Student: What catches my eye on this target is a single methionine, set among glycines on a helix where a binder can reach it. The target is the NADH:ubiquinone oxidoreductase intermediate-associated protein 30 domain-containing protein from Alteromonadales, and the binder is an 83-residue minibinder.
Target sequence: MIDFTGQHNLENWRITNDGVMGGKSQGHFSLQKNKAVFEGNISLDNNGGFSSVFRSIEPLSKGLKTVTINVFGDGLTYQLRTTVMLDGYRLAYKQSFTTVAGQHEELSFTLANFQASFRGRHIPNAPTLLAENIIEVGFLVTRKDAGPFSLAIANVAFK
Starting binder sequence: DIEERVPANEYKTIYVPSKGIILDAHYDPKKNEVEVRRFYDDIGIKMILKKPGDEVAVYRGKKKVKVKLLEISKKEVLVKVIE

Structure prediction before any mutation:
């Protein structure tokens, strides 16, 4: 359970902007009252157009099937992303979700439906995502046009 | 400068140690497309080359190389990484 209510800090979270690939997007992750807020501005310059925020997690129990998030969005589509090490390779398993601007939402996703990618490319024959193999969890935003983004996150829970 | 042969239907990782740049290349002969992909962890950006002479820029921060398609055959392509 990742819960941003109370006196949490964000020390284990890292922002990765497209500047690592020459882009100019700016993303920030901060505590605001009972939520962590992932916000900033997307630029498409230099083949950019993303921002992300991730943390490492302790190994999850076997047999967990779902992940539930509580969010307040801006109408944009985000990705809930997990990272798995498989045979020495880092794979992402991801689930897109579109927010309703200005509304609190509780969204649940089945881990078996997450789509695998490797180095940004879709992997159609990847193994089913198992919770116990997840080493990182995070969020990614991309836009087809430049502009601001804001996603407040109250919690992330695997069940 | 570095020249690399990229076999059809196989991802090939190209290393540019002088710039700290790592990229993947893939030739799809059915689509007649050469994909050049810059990535960081599992996040990637895809660029496409289609004919000899086409080139794209690949960045790492302020550092940059160009990847130019030199030759296409049924079984492979030749690309040049221009520092």
């Amino acid at each position: 359970m990742i819960d941003f209510t109370g006196q949490h800090n964000l020390e284990n979270w890292r922002i990765t902007n497209d500047g690592v690939m020459g882009g100019k997007s700016q993303g920030h992750f901060s505590l605001q009252k009972n939520k962590a807020v992932f916000e900033g501005n997307i630029s498409l310059d230099n083949n950019g157009g993303f921002s992300s925020v991730f943390r490492s997690i302790e190994p999850l129990s076997k047999g967990l099937k779902t992940v539930t998030i509580n969010v307040f969005g801006d109408g944009l589509t985000y990705q809930l992303r997990t990272t798995v090490m498989l045979d020495g390779y880092r794979l992402a398993y991801k689930q897109s979700f579109t927010t309703v601007a200005g509304q609190h939402e509780e969204l649940s996703f089945t881990l078996a439906n997450f789509q695998a990618s490797f180095r940004g490319r879709h992997i159609p024959n990847a193994p089913t995502l198992l919770a116990e193999n997840i080493i990182e969890v995070g969020f990614l935003v991309t836009r087809k046009d430049a502009g601001p983004f804001s996603l407040a996150i109250a919690n992330v829970a695997f069940k | 400068d570095i020249e690399e042969r990229v076999p059809a239907n196989e991802y090939k990782t190209i290393y540019v140690p002088s710039k700290g740049i790592i990229l993947d290349a893939h030739y799809d002969p059915k689509k007649n497309e050469v994909e050049v992909r810059r990535f960081y962890d599992d996040i990637g950006i895809k660029m496409i080359l289609k004919k000899p002479g086409d080139e794209v820029a690949v960045y790492r921060g302020k550092k940059k190389v160009k990847v130019k398609l030199l030759e296409i055959s049924k079984k492979e392509v030749l690309v040049k990484v221009i520092e």
What does the starting binder place around that methionine?

Tutor: The residue is target M21, and binder R38 and I45 both pack on it. Nearby, binder Y40 covers target T16 and V20, Y59 meets G22 and N46, and I43 sits on the greasy pair F50 and L140. Further along, the target turns strongly positive: R119 and R121 flank G120, facing binder Y11, T13, D24, R37 and F39. Binder D42 lies near target R81, R90 and A92. All these structures and outcomes are computed, not measured, so an experiment could tell a different story about binding.

Student: The first step is I22E+I43L, on binder strands 3 and 5. What happens?

Tutor: Computed binding stays level, so the start remains the working design. I43 touches target F50 and L140, while L43 keeps only F50. I22 has no steady partner, and E22 just grazes R119. Leucine is as greasy as isoleucine, which may be why so little changes.

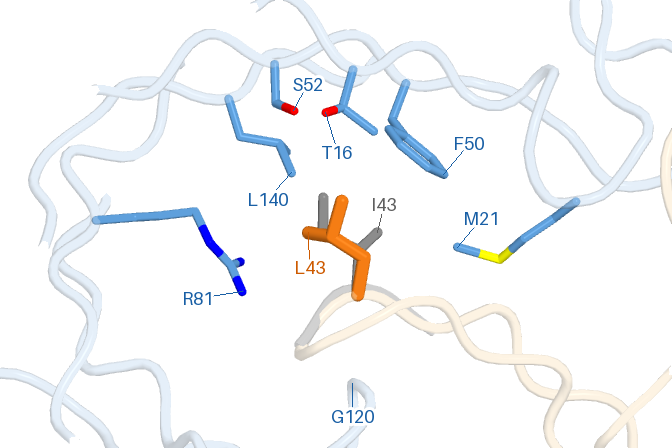
Close-up of I43L near target F50 and L140, with the old side chain gray, the new one orange and the target's residues blue. Throughout, dashed lines are the polar contacts of just the one model drawn; some don't hold up in repeat predictions, and the text doesn't count them.

Student: Next come M47I on strand 5 and Y59F on strand 6, both at the binder's edge. Do they matter?

Tutor: Both are predicted to be tolerated together, with no real change, and the working design stands. I47 packs on target N47 as M47 does, and F59 still covers G22 and N46. The tyrosine's hydroxyl probably adds little here.

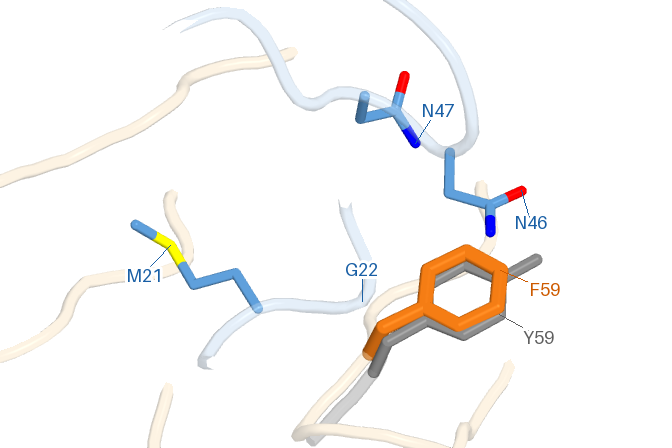
Close-up of Y59F beside target M21, G22, N46 and N47.

Student: The next step is R38W+Y40H, two neighbors on strand 4. How does it fare?

Tutor: It comes out even in the prediction, and the working design is unchanged. W38 packs on target M21 just as R38 does. Y40 lies on T16 and V20, whereas H40 lies on V20 and M21. Binder D24 loses its salt bridge with target R119, yet no net cost appears. Both new side chains are aromatic, which may help them hold this greasy surface.

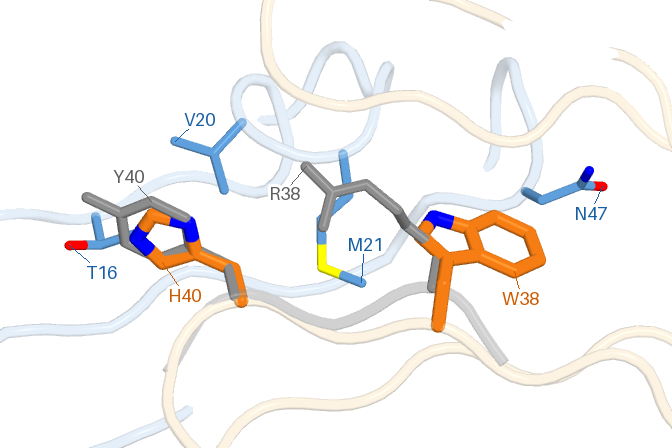
Close-up of R38W and Y40H near target T16, V20, M21 and N47.

Student: What about Y11W in a loop, with R60L on strand 6?

Tutor: This pair is predicted to be tolerated, neither gaining nor losing, so it isn't carried forward. W11 packs on target R121 as Y11 does, plausibly because one flat ring replaces another. Residue 60 only grazes V20 either way. Binder D42 picks up hydrogen bonds to S117 and the backbone of F118, without a visible benefit.

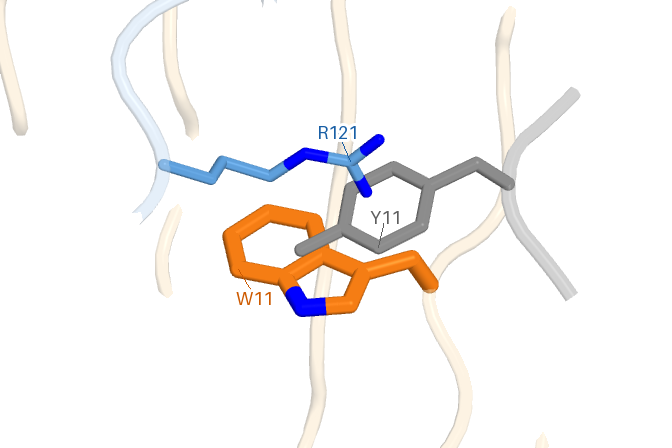
Close-up of Y11W against target R121.

Student: Then A57K+Y59N, both on strand 6?

Tutor: Again the prediction shows no change, and the working design stays put. Y59 packs on target G22 and N46, and A57 grazes N47, but the model can't place either replacement with confidence. The contacts therefore don't explain why losing the tyrosine costs nothing.

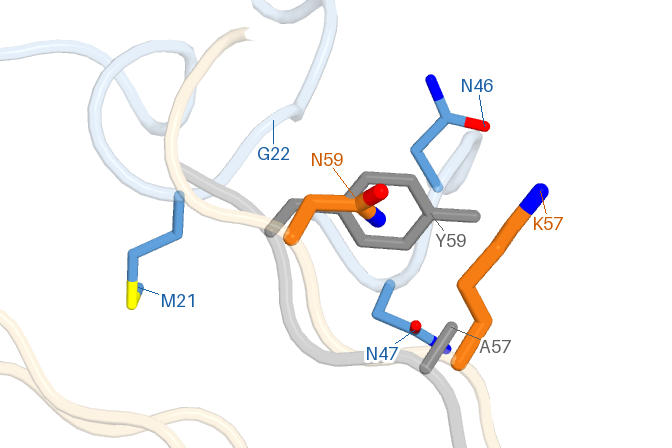
Close-up of A57K and Y59N near target M21, G22, N46 and N47.

Student: Now R38K on strand 4 joins Y59W on strand 6. Better, worse or the same?

Tutor: Computed binding goes up, and this becomes the working design. R38 only packs on M21, while K38 also hydrogen-bonds to the target backbone at M21, N46 and N47. W59 keeps G22 and N46 and adds M21. A larger ring offers more greasy surface to the methionine, which may contribute, but the two mutations can't be separated.

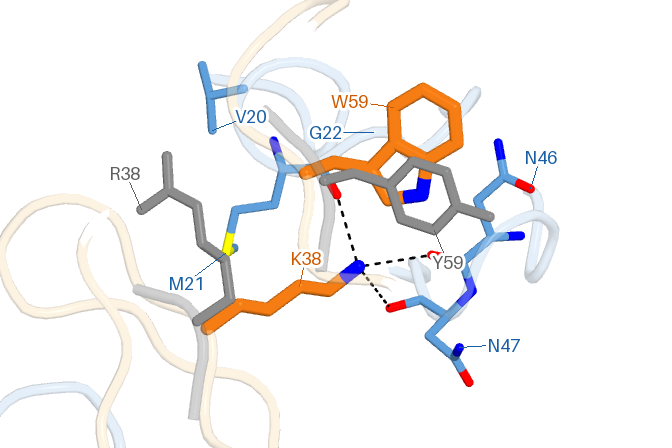
Close-up of R38K and Y59W around target V20, M21, G22, N46 and N47.

Student: From there, I22E returns on strand 3, together with W59E on strand 6. What does the prediction say?

Tutor: It is predicted to bind better, so both mutations are kept. E22 now forms a salt bridge with target R119, and the unchanged D24 forms one with R121. E59 still touches M21 and G22 but gives up N46. Negative charge facing the arginines is a likely help, although I22E alone is never tested.

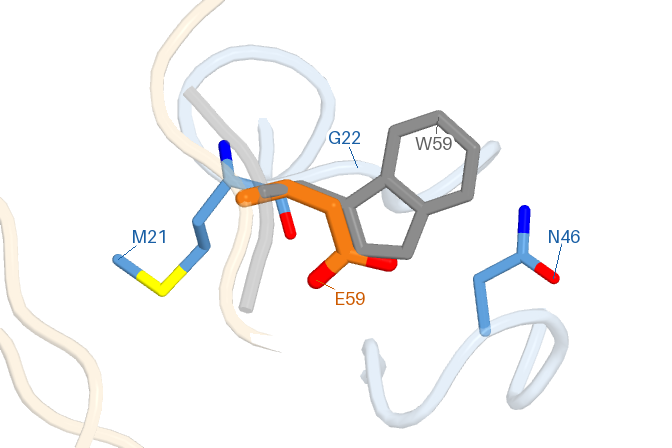
Close-up of W59E near target M21, G22 and N46.

Student: The next step has four mutations: K38N on strand 4, I43V on strand 5, and E59K and R60K on strand 6.

Tutor: The set comes out behind, and the working design stays as it was. N38 still packs on M21 but loses K38's hydrogen bonds to the backbone of M21 and N46. V43 keeps F50 and drops L140, K59 keeps only G22, and K60 grazes V20 as before. Shorter side chains at 38 and 43 may reach less of the target, but no single mutation can be blamed.

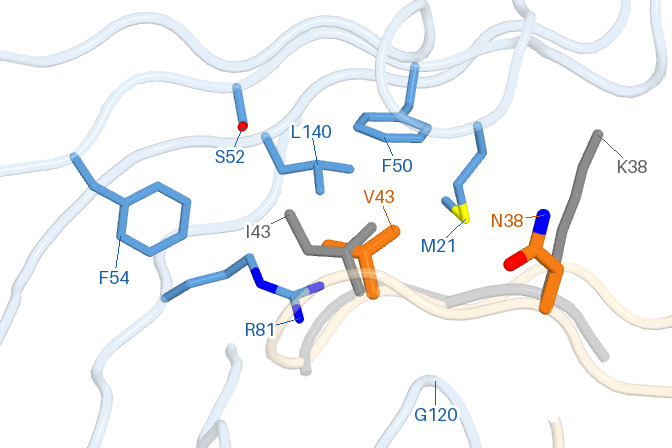
Close-up of K38N and I43V near target M21, F50 and L140.

Student: How about K38Y on strand 4 with D42E in the following loop? The second keeps its charge.

Tutor: This step is predicted to be highly damaging, and it is dropped. D42 has a salt bridge with target R81, packing on A92 and a backbone pairing with G120, while K38 holds M21, N46 and N47. Neither replacement is placed with confidence, so the contacts don't say which one does the harm.

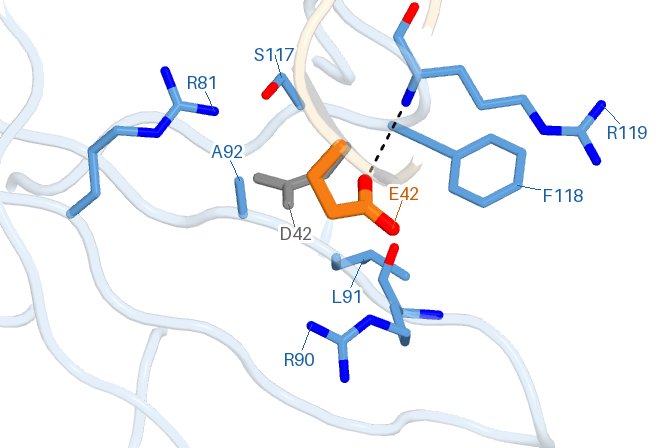
Close-up of D42E near target R81, R90, A92 and R119.

Student: Another foursome: F39Y on strand 4, D42V in the loop after it, E59W on strand 6 and G61Y in a loop. Any guess?

Tutor: Together they come out ahead in the prediction and form the new working design. Y39 keeps F39's packing on target R119 and adds a hydrogen bond. V42 gives up the salt bridge with R81, but its backbone bonds to R81 and it packs on R90 and A92. W59 regains N46 alongside M21 and G22. Y61 keeps G61's backbone pairing with V20 and adds packing there, perhaps because glycine has no side chain to offer. The credit belongs to the group.

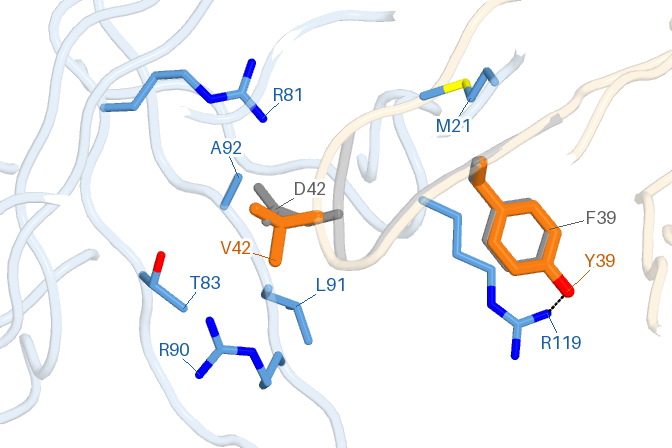
Close-up of F39Y and D42V near target R81, R90, A92 and R119.

Student: Y11D+R37Q puts an acid in the loop facing R121 and a neutral residue on strand 4. Does the new charge help?

Tutor: No, computed binding goes down sharply, and the working design is kept. D11 does gain a salt bridge with target R121, and Q37 keeps R37's packing on R121 and its hydrogen bond to the backbone of G120, adding one at R119. Binder D24, however, loses its salt bridge with R119. Giving up the tyrosine's ring may cost more than the new charge pair returns.

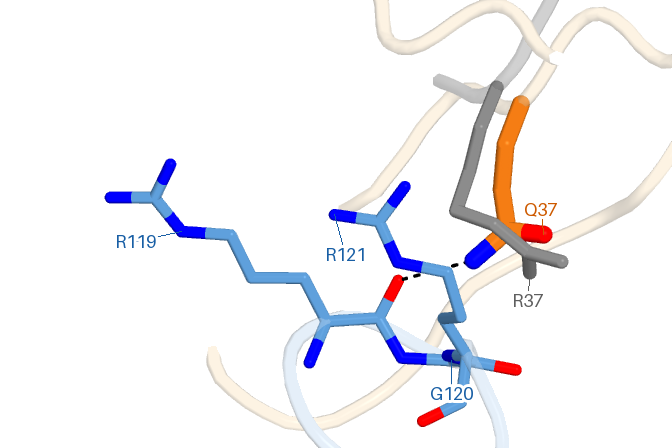
Close-up of R37Q near target R119, G120 and R121.

Student: Next is E22K+Y40G+I45K+Y61F, spread over strands 3, 4 and 5 and a loop.

Tutor: The prediction is far worse, so none is carried forward. E22 touches target R119, Y40 covers T16, V20 and M21, I45 packs on M21, G48 and F50, and Y61 lies on V20. None of the replacements is placed with confidence. A charged lysine is likely a poor match for the greasy spot under I45, but the four can't be told apart.

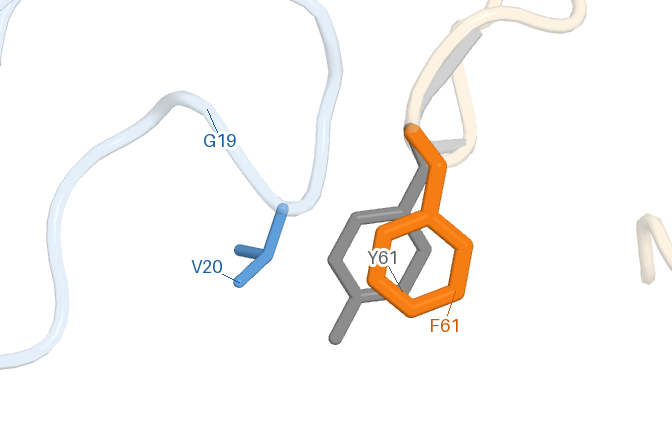
Close-up of Y61F, laid onto the earlier design's pose, beside target G19 and V20.

Student: Then Y11W in the loop again, now with R37A on strand 4?

Tutor: This pair is predicted to bind worse, and the working design doesn't change. W11 still packs on target R121. R37 packs there too and hydrogen-bonds to the backbone of G120, whereas A37 has no steady partner, probably because it is too small. Y11W makes no difference beside R60L earlier, which points toward R37A without proving it.

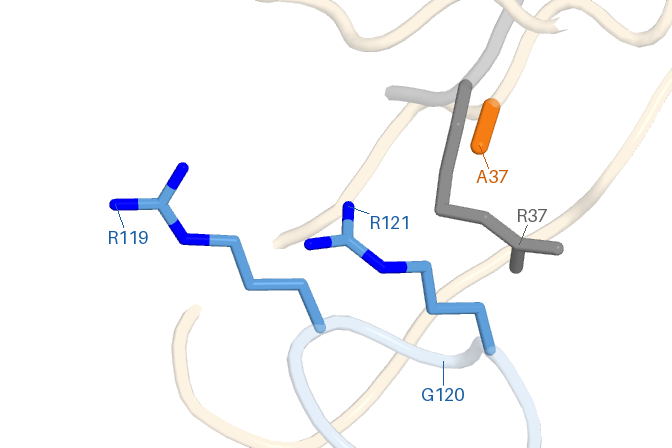
Close-up of R37A near target R119, G120 and R121.

Student: What do two histidines do on strand 5, in G44H+I45H?

Tutor: They are predicted to be strongly damaging, and the working design stays. G44 merely grazes target R119 and G120, while I45 packs on M21, G48 and F50. The model places neither histidine with confidence. Histidine is more polar than isoleucine, so it may suit that greasy contact poorly.

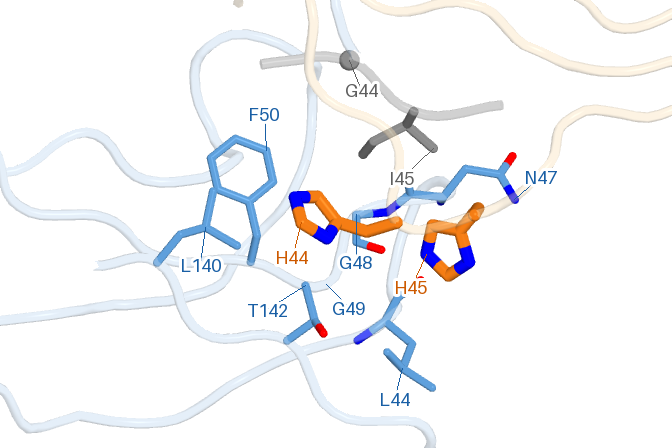
Close-up of G44H and I45H, laid onto the earlier design's pose, near target N47, G48 and F50.

Student: Four in a row on strand 4 now: R37K+K38Y+Y39F+Y40S.

Tutor: Computed binding drops a long way, and all four are discarded. The old residues cover R121 and G120 (R37), M21, N46 and N47 (K38), R119 (Y39), and T16, V20 and M21 (Y40). No replacement has a confident position. Serine lacks the greasy surface of Y40, one plausible cost among several.

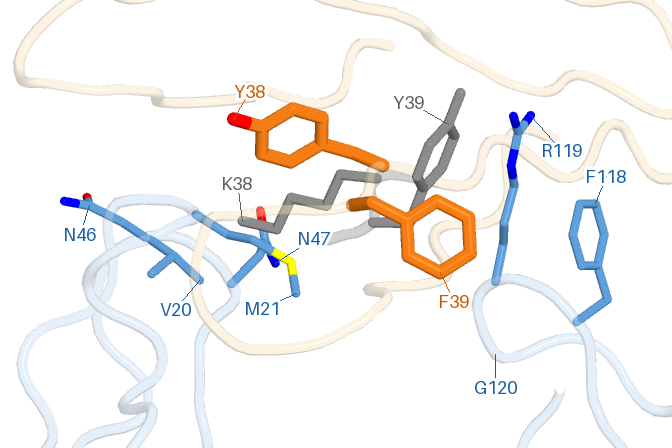
Close-up of K38Y and Y39F, laid onto the earlier design's pose, near target M21, N46, N47 and R119.

Student: Y11E+K38W tries an acid in the loop once more, with a large ring on strand 4. What is the verdict?

Tutor: It falls far behind in the prediction, so the working design holds. E11 gains a salt bridge with target R121, but D24 loses its own with R119. W38 packs on M21 and N47 without K38's hydrogen bonds to the backbone of M21, N46 and N47. Tryptophan can't replace lysine's positive charge, which may count here, though E11 could be equally to blame.

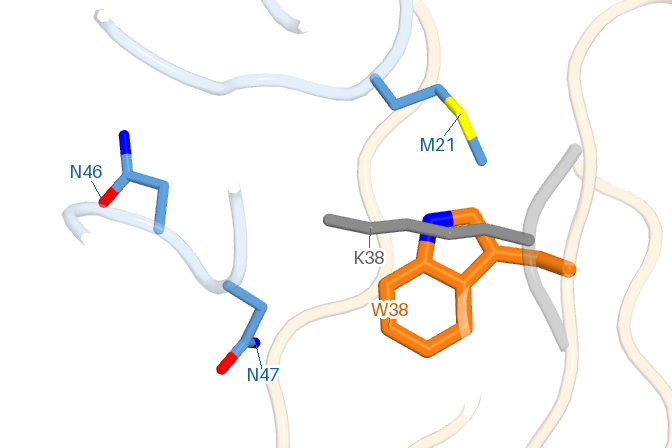
Close-up of K38W near target M21, N46 and N47.

Student: Next, R37Y on strand 4 with R60K on strand 6?

Tutor: The pair is predicted to be advantageous and becomes the working design. R37's hydrogen bond to the backbone of G120 goes, but Y37 packs on both G120 and R121. K60 grazes V20 just as R60 does. Tyrosine keeps a broad contact while removing a positive charge beside a positive arginine, a reasonable explanation for the gain.

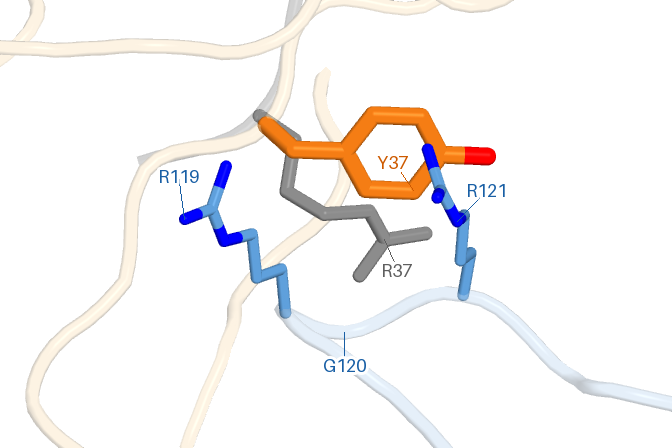
Close-up of R37Y against target R119, G120 and R121.

Student: And N32D+K38Q on strand 4, W59Y on strand 6 and Y61G in its loop?

Tutor: Together they are predicted to bind worse, and the working design remains. Residue 32 has no steady target contact either way. Q38 bonds to the backbone of M21 and to N47, but loses the backbone of N46. Y59 shifts from M21, G22 and N46 to N46 and N47. G61 keeps the backbone pairing with V20 but not the packing. Less greasy cover over M21 and V20 may be part of the cost.

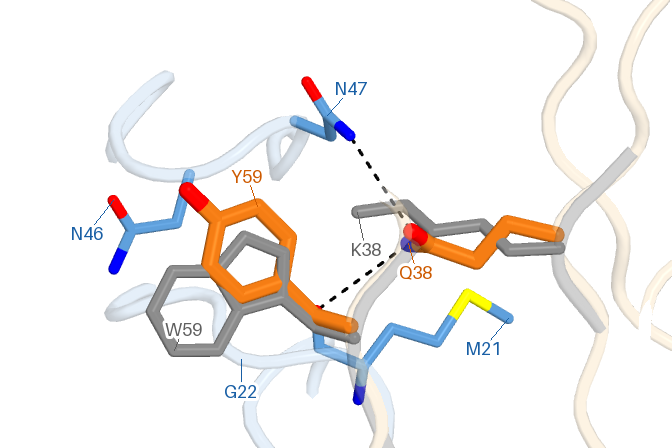
Close-up of K38Q and W59Y near target M21, G22, N46 and N47.

Student: So which design is best overall?

Tutor: The one carrying R37Y+R60K, predicted to bind far better than the start. Relative to the start it has I22E, R37Y, R38K, F39Y, D42V, Y59W, R60K and G61Y.
Final binder sequence: DIEERVPANEYKTIYVPSKGIELDAHYDPKKNEVEVYKYYDVIGIKMILKKPGDEVAVWKYKKKVKVKLLEISKKEVLVKVIE

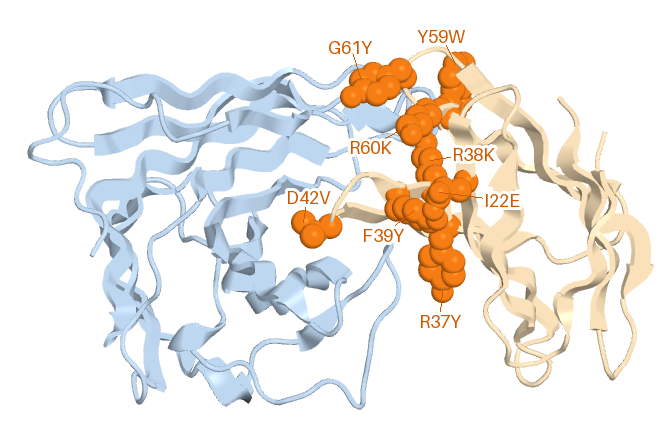
The whole final complex, with the target pale blue, the binder pale orange and the side chains that differ from the start as orange spheres.

Student: What does this target want from a binder, then?

Tutor: Around target M21, the predictions favor lysine at binder 38, where it packs and reaches the backbone of M21, N46 and N47. Asparagine, glutamine, tyrosine and tryptophan there all appear in losing sets once lysine is in place. Positions 43 and 45 want greasy side chains for M21, F50 and L140; leucine is tolerated at 43, while lysine and histidine at 45 occur only in badly losing sets. Position 40 seems to want a ring over V20, and tyrosine at 61 adds cover there.

Student: And beside the arginines?

Tutor: Acids at 22 and 24 suit R119 and R121, but an acid at 11 appears only in badly losing pairs, so an aromatic looks safer there. Tyrosine at 37 and 39 fits the same stretch, and valine at 42 suits the area by R90. Position 59 is more forgiving: tryptophan and glutamate each appear in improving sets, and phenylalanine and asparagine in neutral ones. What to avoid is polar or charged groups on the greasy patch, and small side chains where a ring or a long chain makes the contact. Most mutations came in groups, so these are leanings to test one at a time.